Designing a minibinder against the flagellar protein FliJ

The site on the flagellar protein FliJ, from the Rhizobium/Agrobacterium group, posed a problem of mixed chemistry. Its largely helical surface placed methionine, isoleucine and tyrosine beside arginines, aspartates and histidines, so a binder had to cover nonpolar atoms while leaving nearby polar groups with partners or with water. All structures and binding outcomes described here were computed, and none was measured.

Target sequence: MADQSKSKKLDRLAKVQGHLKKMAENELAITTRERNELTEKIETLSGYLTSFDPIHQDMLKHYVMRHSRLKARDVRLESIQNAQETQVLKETKKGEKLLDKRDAAREDEARERDDNSIYELIDLQISLKDSSLKQG

Starting minibinder, 90 residues: SKAEREQAIAYKIFDAVIDKITVYSKAKADPKTTPAQLEKARQNLLKQLEKAMRQAAKHPEEKFKEIIAFFKRVYKQAKKEEKEDKARNQ

Here is the predicted structure of the unmutated complex.
């Protein structure tokens, strides 16, 4: 009874922790995708600064201004991404610890059930032996 | 503030034009681009430039007048390239 409650409680907590990890991973994935898109835009603008294509000639000042704004945004996203990576690791370690505790509780509960079955078998053998002695 | 809002509007107008210039410039550089694909990218740029000039014209600030002048030059260059491509691809 207590054994069942402990391992089941830990299993439920581990499932909640798994959801928290998944949420953190999803936030990290969104930020990572945004950074990849910014990197592509930044590289494209950098290429235009040295292009001979006449379509770019009058736009160079504005390419530099956009490049600067995108770099500043990427620096902010890098800070956010680093914090999100740390959070994913934290949630992962919490989940692993709960699963380890659950597995240990399951082993203890199984051992206790085996011990109780042995005592019940011994009591049955004593009872049968007592009944046989009275016959006789 | 109003000045910060006006600057943000200018950035959005320029960024939308730069996005269309990017598509057009990449299409020109790619040897696999068909004449139809190039013409579509150019028409999208021309349409965006017309839209951008209308948006800028709503604002009295001198920076928007300068923006319109820049877009007129880009528009003229794109029309020149259209004429050259039609002569070449006939």
């Amino acid at each position: 009874m207590a054994d069942q409650s402990k391992s089941k409680k830990l299993d439920r907590l581990a499932k909640v922790q798994g959801h928290l990890k998944k949420m953190a991973e999803n936030e990290l994935a969104i930020t990572t995708r945004e950074r990849n898109e910014l990197t592509e835009k930044i590289e494209t603008l950098s290429g235009y600064l040295t292009s001979f294509d006449p379509i770019h000639q009058d736009m160079l000042k504005h390419y530099v201004m956009r490049h600067s704004r995108l770099k500043a945004r990427d620096v902010r996203l890098e800070s956010i991404q680093n914090a999100q990576e740390t959070q994913v690791l934290k949630e992962t370690k919490k989940g692993e610890k709960l699963l380890d505790k659950r597995d240990a509780a399951r082993e203890d509960e199984a051992r206790e059930r085996d011990d109780n079955s042995i005592y019940e078998l011994i009591d049955l053998q004593i009872s049968l032996k007592d009944s046989s002695l009275k016959q006789g | 503030s109003k000045a910060e809002r006006e600057q943000a509007i200018a950035y959005k107008i320029f960024d939308a034009v730069i996005d269309k210039i990017t598509v057009y410039s990449k299409a020109k550089a790619d040897p696999k681009t068909t004449p139809a694909q190039l013409e579509k990218a150019r028409q999208n740029l021309l349409k965006q430039l017309e839209k951008a000039m209308r948006q800028a014209a709503k604002h009295p600030e001198e920076k928007f007048k300068e923006i319109i002048a820049f877009f007129k030059r880009v528009y003229k260059q794109a029309k020149k390239e259209e004429k050259e491509d039609k002569a070449r691809n006939q």

The binder faced the target with helices 1 and 3. Each mutant was made from, and compared with, the best design up to that point, called the parent.

1. The first mutant combined F14L, I18F, F70L and D85E. On helix 1, Phe14 had touched target Met59 and His62, and Ile18 target Met59, Tyr63 and Arg66. On helix 3, Phe70 had rested on target His62, while Asp85 had no lasting contact. The substitutions greatly enhanced predicted affinity, and this mutant became the parent. Leu14 kept target His62, Phe18 met target Leu45, Tyr48, Tyr63 and Arg66, and Leu70 lay against target Asp58 and Met59. Binder Ile21 and Tyr24 gained target Ile55, although some contacts with target Met65 and Arg66 were lost. The smaller leucines may have let the helices settle better, but this comparison could not apportion the credit.

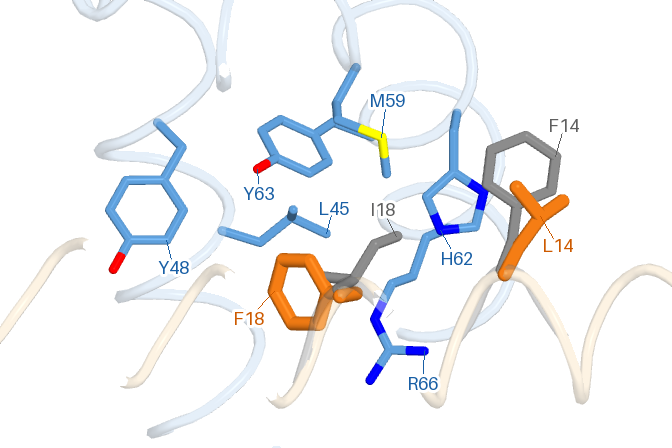
I18F and F14L are shown near target Tyr48, Met59, His62 and Tyr63, with old side chains gray, new ones orange and target residues blue. These views use one predicted model apiece and draw its polar contacts as dashes; only those that persist from model to model count as bonds in the text.

2. Q77V replaced a helix 3 glutamine that lay against target Pro54 and Ile55. All told, the variant was predicted to bind about as well as the parent, which was kept. Val77 touched the same residues. Binder Leu45 gained contact with target Ile55 as binder Val74 lost it, and binder Arg73 added packing against target Asp58. The glutamine amide therefore seemed dispensable.

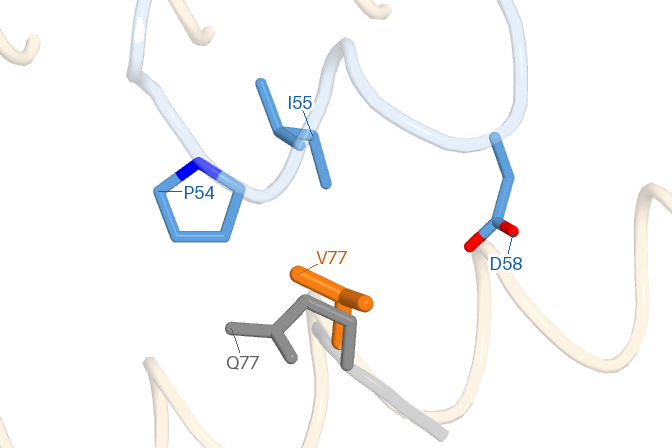
Q77V is shown with target Pro54, Ile55 and Asp58.

3. Y11Q changed the helix 1 tyrosine that leaned on target Arg69. Following this change, the modelled complex was less stable, and the parent stayed. Gln11 still touched that arginine and hydrogen-bonded to it, but binder Asp15 lost its salt bridge there, and binder Ile21 and Val74 lost target Ile55. The aromatic ring may have held the arginine where Asp15 could reach it.

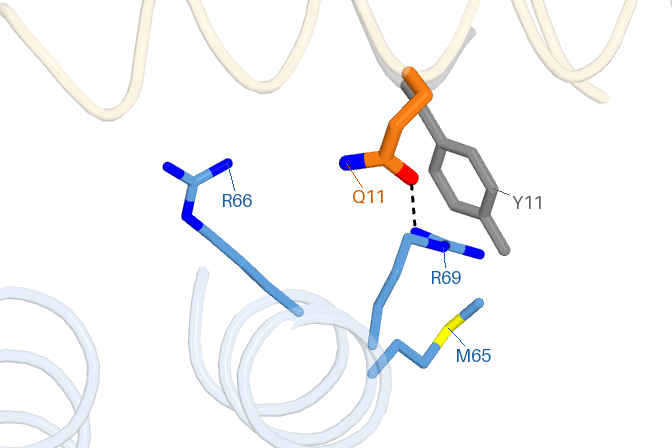
Y11Q is shown with target Met65, Arg66 and Arg69.

4. D15L, F18Y, Y24F and K26H all fell on helix 1. Asp15 had formed salt bridges with target Arg66 and Arg69, and Phe18 had sat among target Leu45, Tyr48, Tyr63 and Arg66. Tyr24 had touched target Ile55, and Lys26 had grazed target Thr44 and Tyr48. The substitutions sharply reduced predicted affinity and were dropped. No reliable bound arrangement emerged, so new contacts could not be read. Removing the carboxylate beside the arginines was a plausible cause, though it was not tested alone.

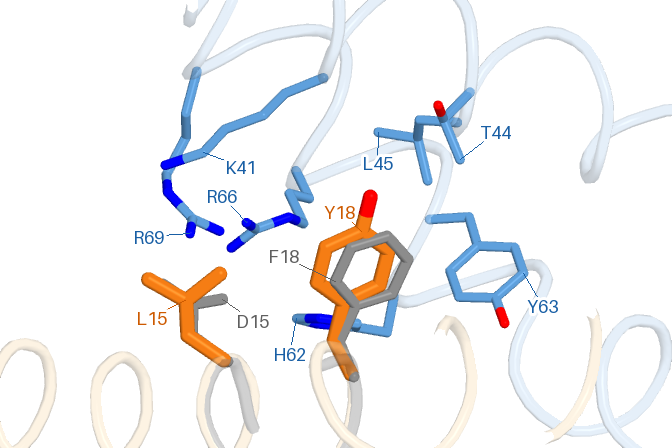
F18Y and D15L are laid onto the parent's pose near target Leu45, Tyr63, Arg66 and Arg69.

5. L14T, D15E, F18W and V74R came together. Leu14 had touched target His62, Asp15 the target's arginine pair, Phe18 the patch around target Tyr63, and Val74, on helix 3, target Ile55 and Met59. Overall, the variant was predicted to bind far more weakly and was set aside. It could not be placed on the target with confidence. A charged arginine facing nonpolar side chains, or a bulky tryptophan within the interface, might have spoiled the fit.

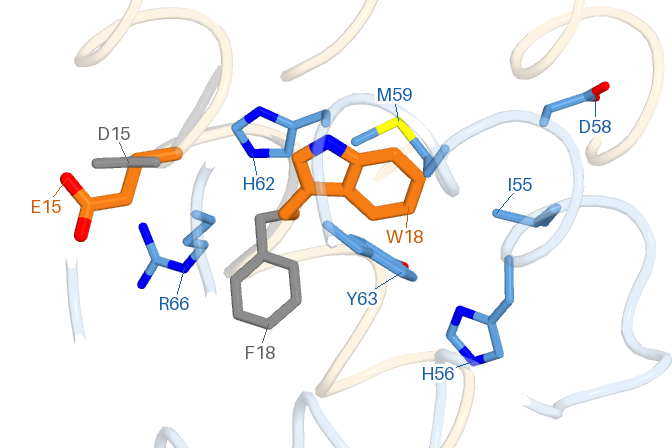
F18W and D15E are laid onto the parent's pose near target Met59, His62, Tyr63 and Arg66.

6. Y11E put an acid in place of the tyrosine lying against target Arg69. Following Y11E, the complex was computed to be less stable, so tyrosine was retained. Glu11 touched the arginine and formed a salt bridge with it, while binder Asp15 lost its own bridge to that residue. As with glutamine, the new polar interaction apparently displaced an existing one and did not make up for the ring.

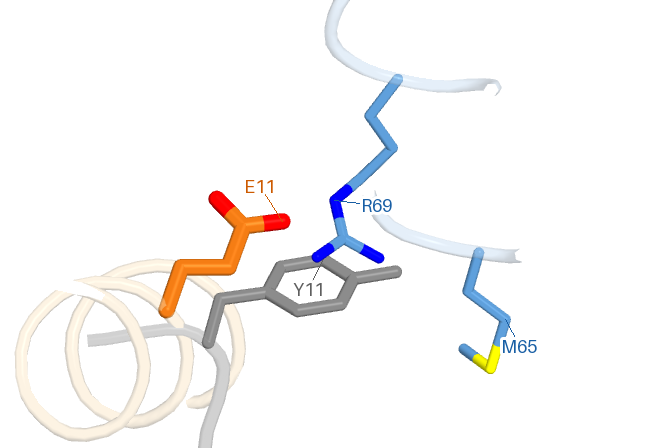
Y11E is shown with target Met65 and Arg69.

7. This mutant carried D15E, S25R, K26Y and V74F. Ser25, on helix 1, had nestled against target Tyr48 and hydrogen-bonded to target His56. Asp15 had paired with target Arg66 and Arg69, Lys26 had brushed target Thr44 and Tyr48, and Val74 had met target Ile55 and Met59. The changes greatly lowered expected affinity, and the parent stood. No dependable pose was found. Every replacement was larger than the original, so crowding was a reasonable guess, but no single change could be blamed.

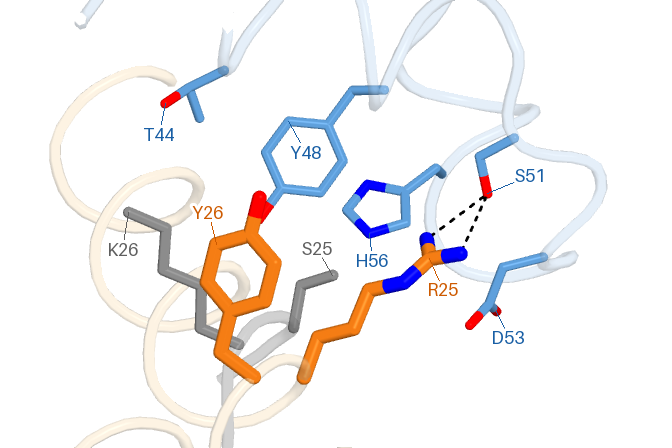
S25R and K26Y are shown with target Thr44, Tyr48, Asp53 and His56.

8. S25N altered only the serine that contacted target Tyr48 and His56. All told, the variant was predicted to bind much more weakly and was not kept. Its position on the target was too uncertain to assign contacts. Asparagine can also form hydrogen bonds, so the result suggested that polarity was not enough, and that the small size or hydroxyl geometry of serine mattered.

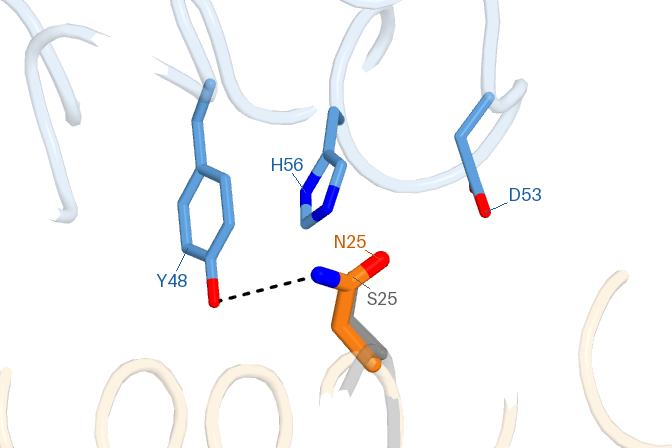
S25N is shown with target Tyr48, Asp53 and His56.

9. D15S, I21W, L70R and V74Y spanned both contact helices. Asp15 had bridged to the target arginines, Ile21 and Val74 had each covered target Ile55 and Met59, and Leu70 had touched target Asp58 and Met59. Following these changes, the predicted complex was far less stable, and the parent remained. There was no trustworthy pose to inspect. Large rings and a new charge probably disrupted the aliphatic cluster around target Met59, although loss of the acid could also have contributed.

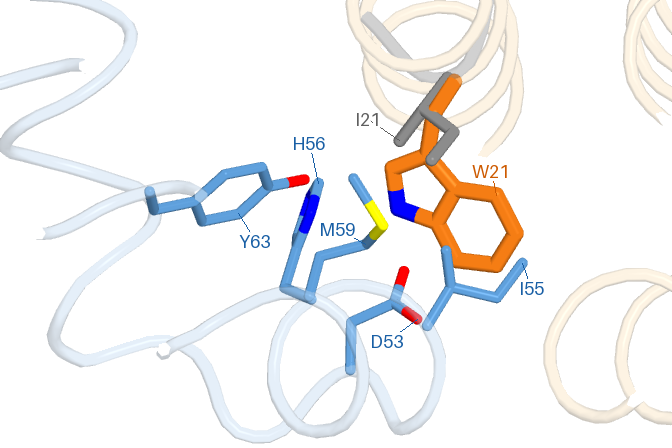
I21W is laid onto the parent's pose near target Ile55, His56 and Met59.

10. R73Y replaced the helix 3 arginine that formed a salt bridge with target Asp58. The substitution greatly reduced predicted affinity and was discarded. No bound geometry could be assigned with confidence. Tyrosine cannot supply a positive charge, so the lost ion pair was the simplest explanation, though a poorly accommodated ring was also possible.

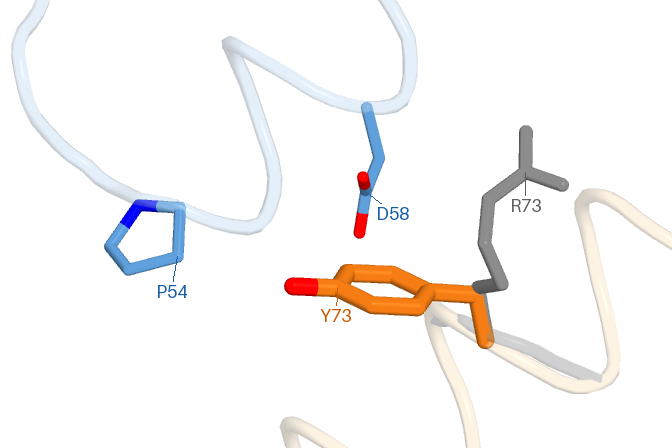
R73Y is laid onto the parent's pose near target Pro54 and Asp58.

11. F18I restored the starting residue where phenylalanine had touched target Leu45, Tyr48, Tyr63 and Arg66. On balance, the variant was predicted to bind more strongly, and it became the parent. Ile18 sat against target Met59, His62, Tyr63 and Arg66. That arginine regained a backbone hydrogen bond with binder Asp15 and a salt bridge with binder Asp19, while binder Tyr11 recovered target Met65. The smaller side chain seemed to let its neighbours engage, which implied that the first mutant had improved despite I18F.

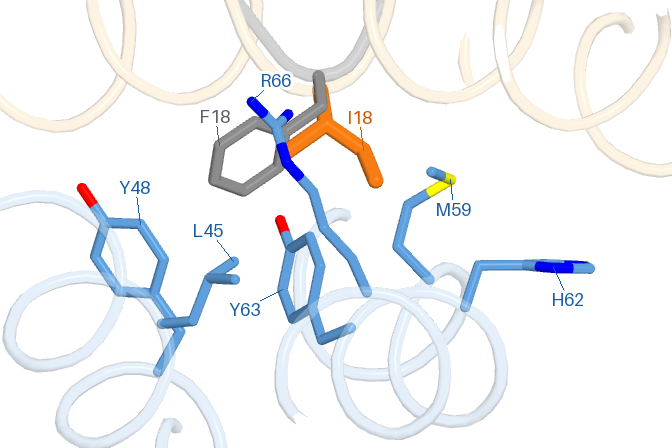
F18I is shown with target Leu45, Tyr48, Met59, His62, Tyr63 and Arg66.

12. Y11F, D19E, K28I and L70M were combined. Tyr11 had lain on target Met65 and Arg69, and Leu70 on target Asp58 and Met59. On helix 1, Asp19 and Lys28 had formed salt bridges with target Arg66 and Asp53, respectively. Following the changes, the modelled complex was about equally stable, and the parent was kept. The binder, however, sat elsewhere. Phe11 met target Ser5, Lys8, Lys9 and Arg12, Ile28 met target Met23 and Asn26, Met70 met target Leu13 and Val16, and Glu19 had no consistent partner. The tie thus said little about these changes at the original site.

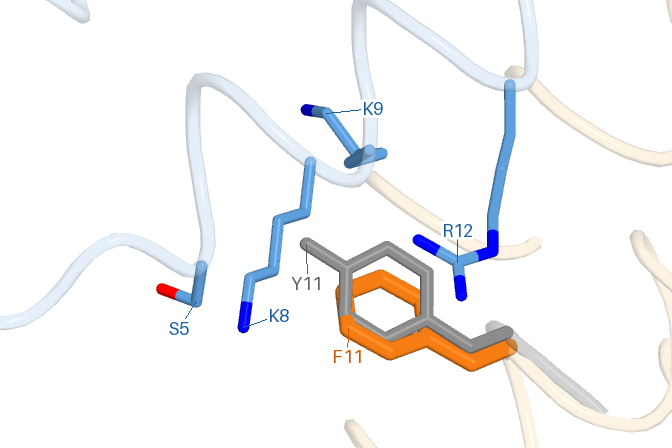
Y11F is shown near target Ser5, Lys8, Lys9 and Arg12, with the parent laid onto the mutant's pose.

13. Y24F removed the hydroxyl from the helix 1 tyrosine resting on target Ile55. The substitution was roughly neutral for predicted affinity and was not carried forward. Phe24 only skimmed that isoleucine, suggesting that neither the hydroxyl nor close packing here contributed much.

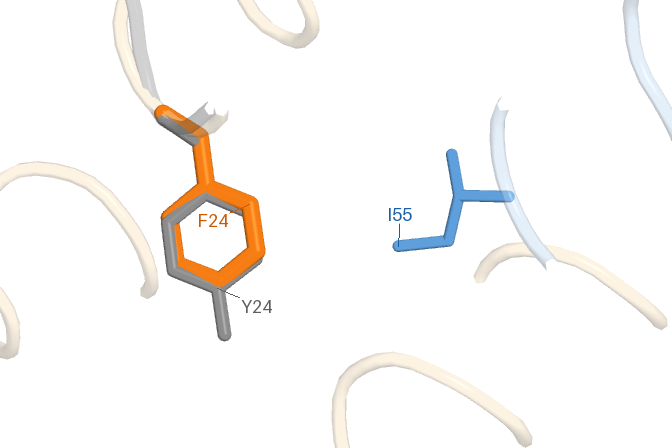
Y24F is shown with target Ile55.

14. K26S shortened a helix 1 lysine that made glancing contact with target Glu40, Thr44 and Tyr48. All told, the variant was expected to bind much as the parent did, and the parent stayed. Ser26 just reached target Tyr48. This position probably lay too near the rim for the lost length and charge to matter.

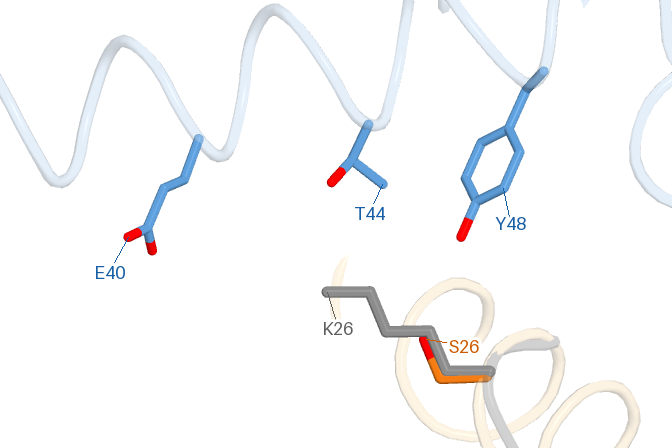
K26S is shown with target Glu40, Thr44 and Tyr48.

15. L14Q, I18Q, K26T and K28N placed neutral polar residues along helix 1. Leu14 had touched target His62, and Ile18 target Met59, His62, Tyr63 and Arg66. Lys26 had skirted the rim, and Lys28 had paired with target Asp53. Following these changes, the computed complex was far less stable, and the mutant was dropped. Gln14 kept target His62 and added a hydrogen bond to it, but Gln18 touched only target Leu45 and Tyr63. Thr26 grazed target Tyr48, and Asn28 had no lasting partner. Poorer nonpolar packing and the missing salt bridge were both likely costs, but could not be separated.

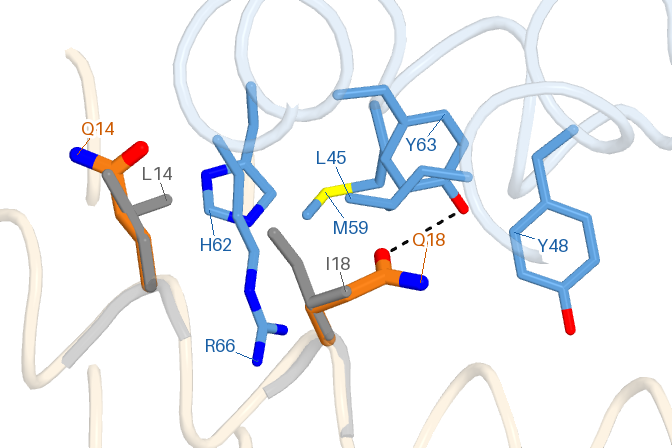
I18Q and L14Q are shown with target Leu45, Met59, His62 and Tyr63.

16. E81Q neutralized a helix 3 glutamate that lay near the like charge of target Asp53. The substitution left predicted affinity essentially unchanged, and the parent was retained. Gln81 hydrogen-bonded to that aspartate. The contacts did not explain why trading an apparent repulsion for a hydrogen bond brought no gain.

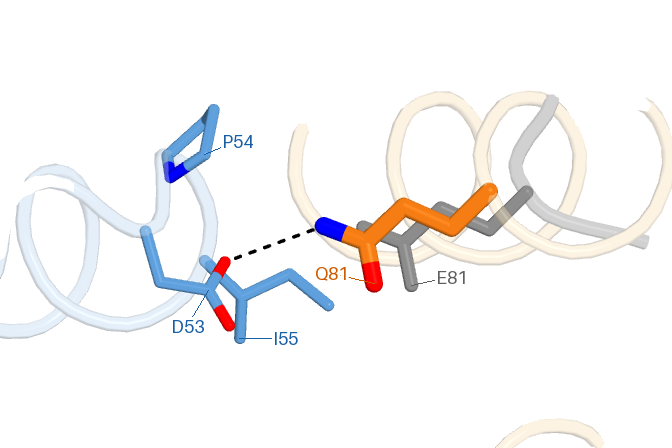
E81Q is shown with target Asp53, Pro54 and Ile55.

The best design overall was mutant 11, which differed from the start by F14L, F70L and D85E and was predicted to bind far more strongly, with a confidently modelled interface. Those changes were never tested separately.

Final sequence: SKAEREQAIAYKILDAVIDKITVYSKAKADPKTTPAQLEKARQNLLKQLEKAMRQAAKHPEEKFKEIIALFKRVYKQAKKEEKEEKARNQ

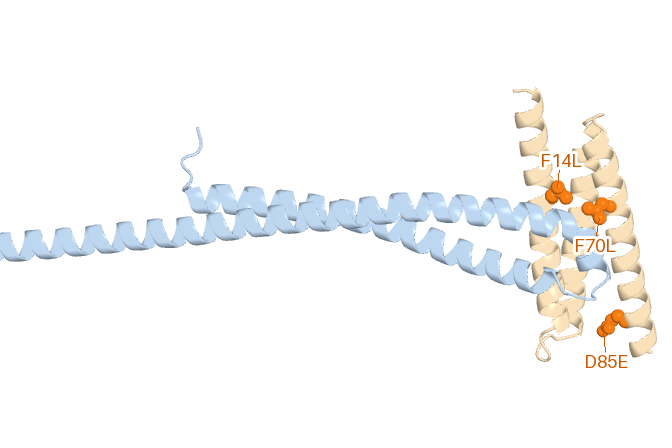
The final complex is shown with the target pale blue, the binder pale orange and the side chains that differ from the start as orange spheres.

The predictions favored a binder that covered target Ile55, Met59, His62 and Tyr63 with moderately sized aliphatic side chains: Leu14, Ile18, Ile21, Leu70 and Val74. Only position 18 was tested alone, and there isoleucine was preferred to phenylalanine. Around this core, single changes supported an aromatic Tyr11 against target Arg69, a small Ser25 beside target Tyr48 and His56, and a positive Arg73 opposite target Asp58. The favored design also paired binder Asp15 and Asp19 with the target arginines and binder Lys28 with target Asp53, although their individual worth was not established. Binder positions 24, 26, 77 and 81 tolerated the single changes tried. The predictions disfavored mutants that brought bulky, charged or polar groups into the core, and those that gained a polar contact at position 11 at the expense of the ring.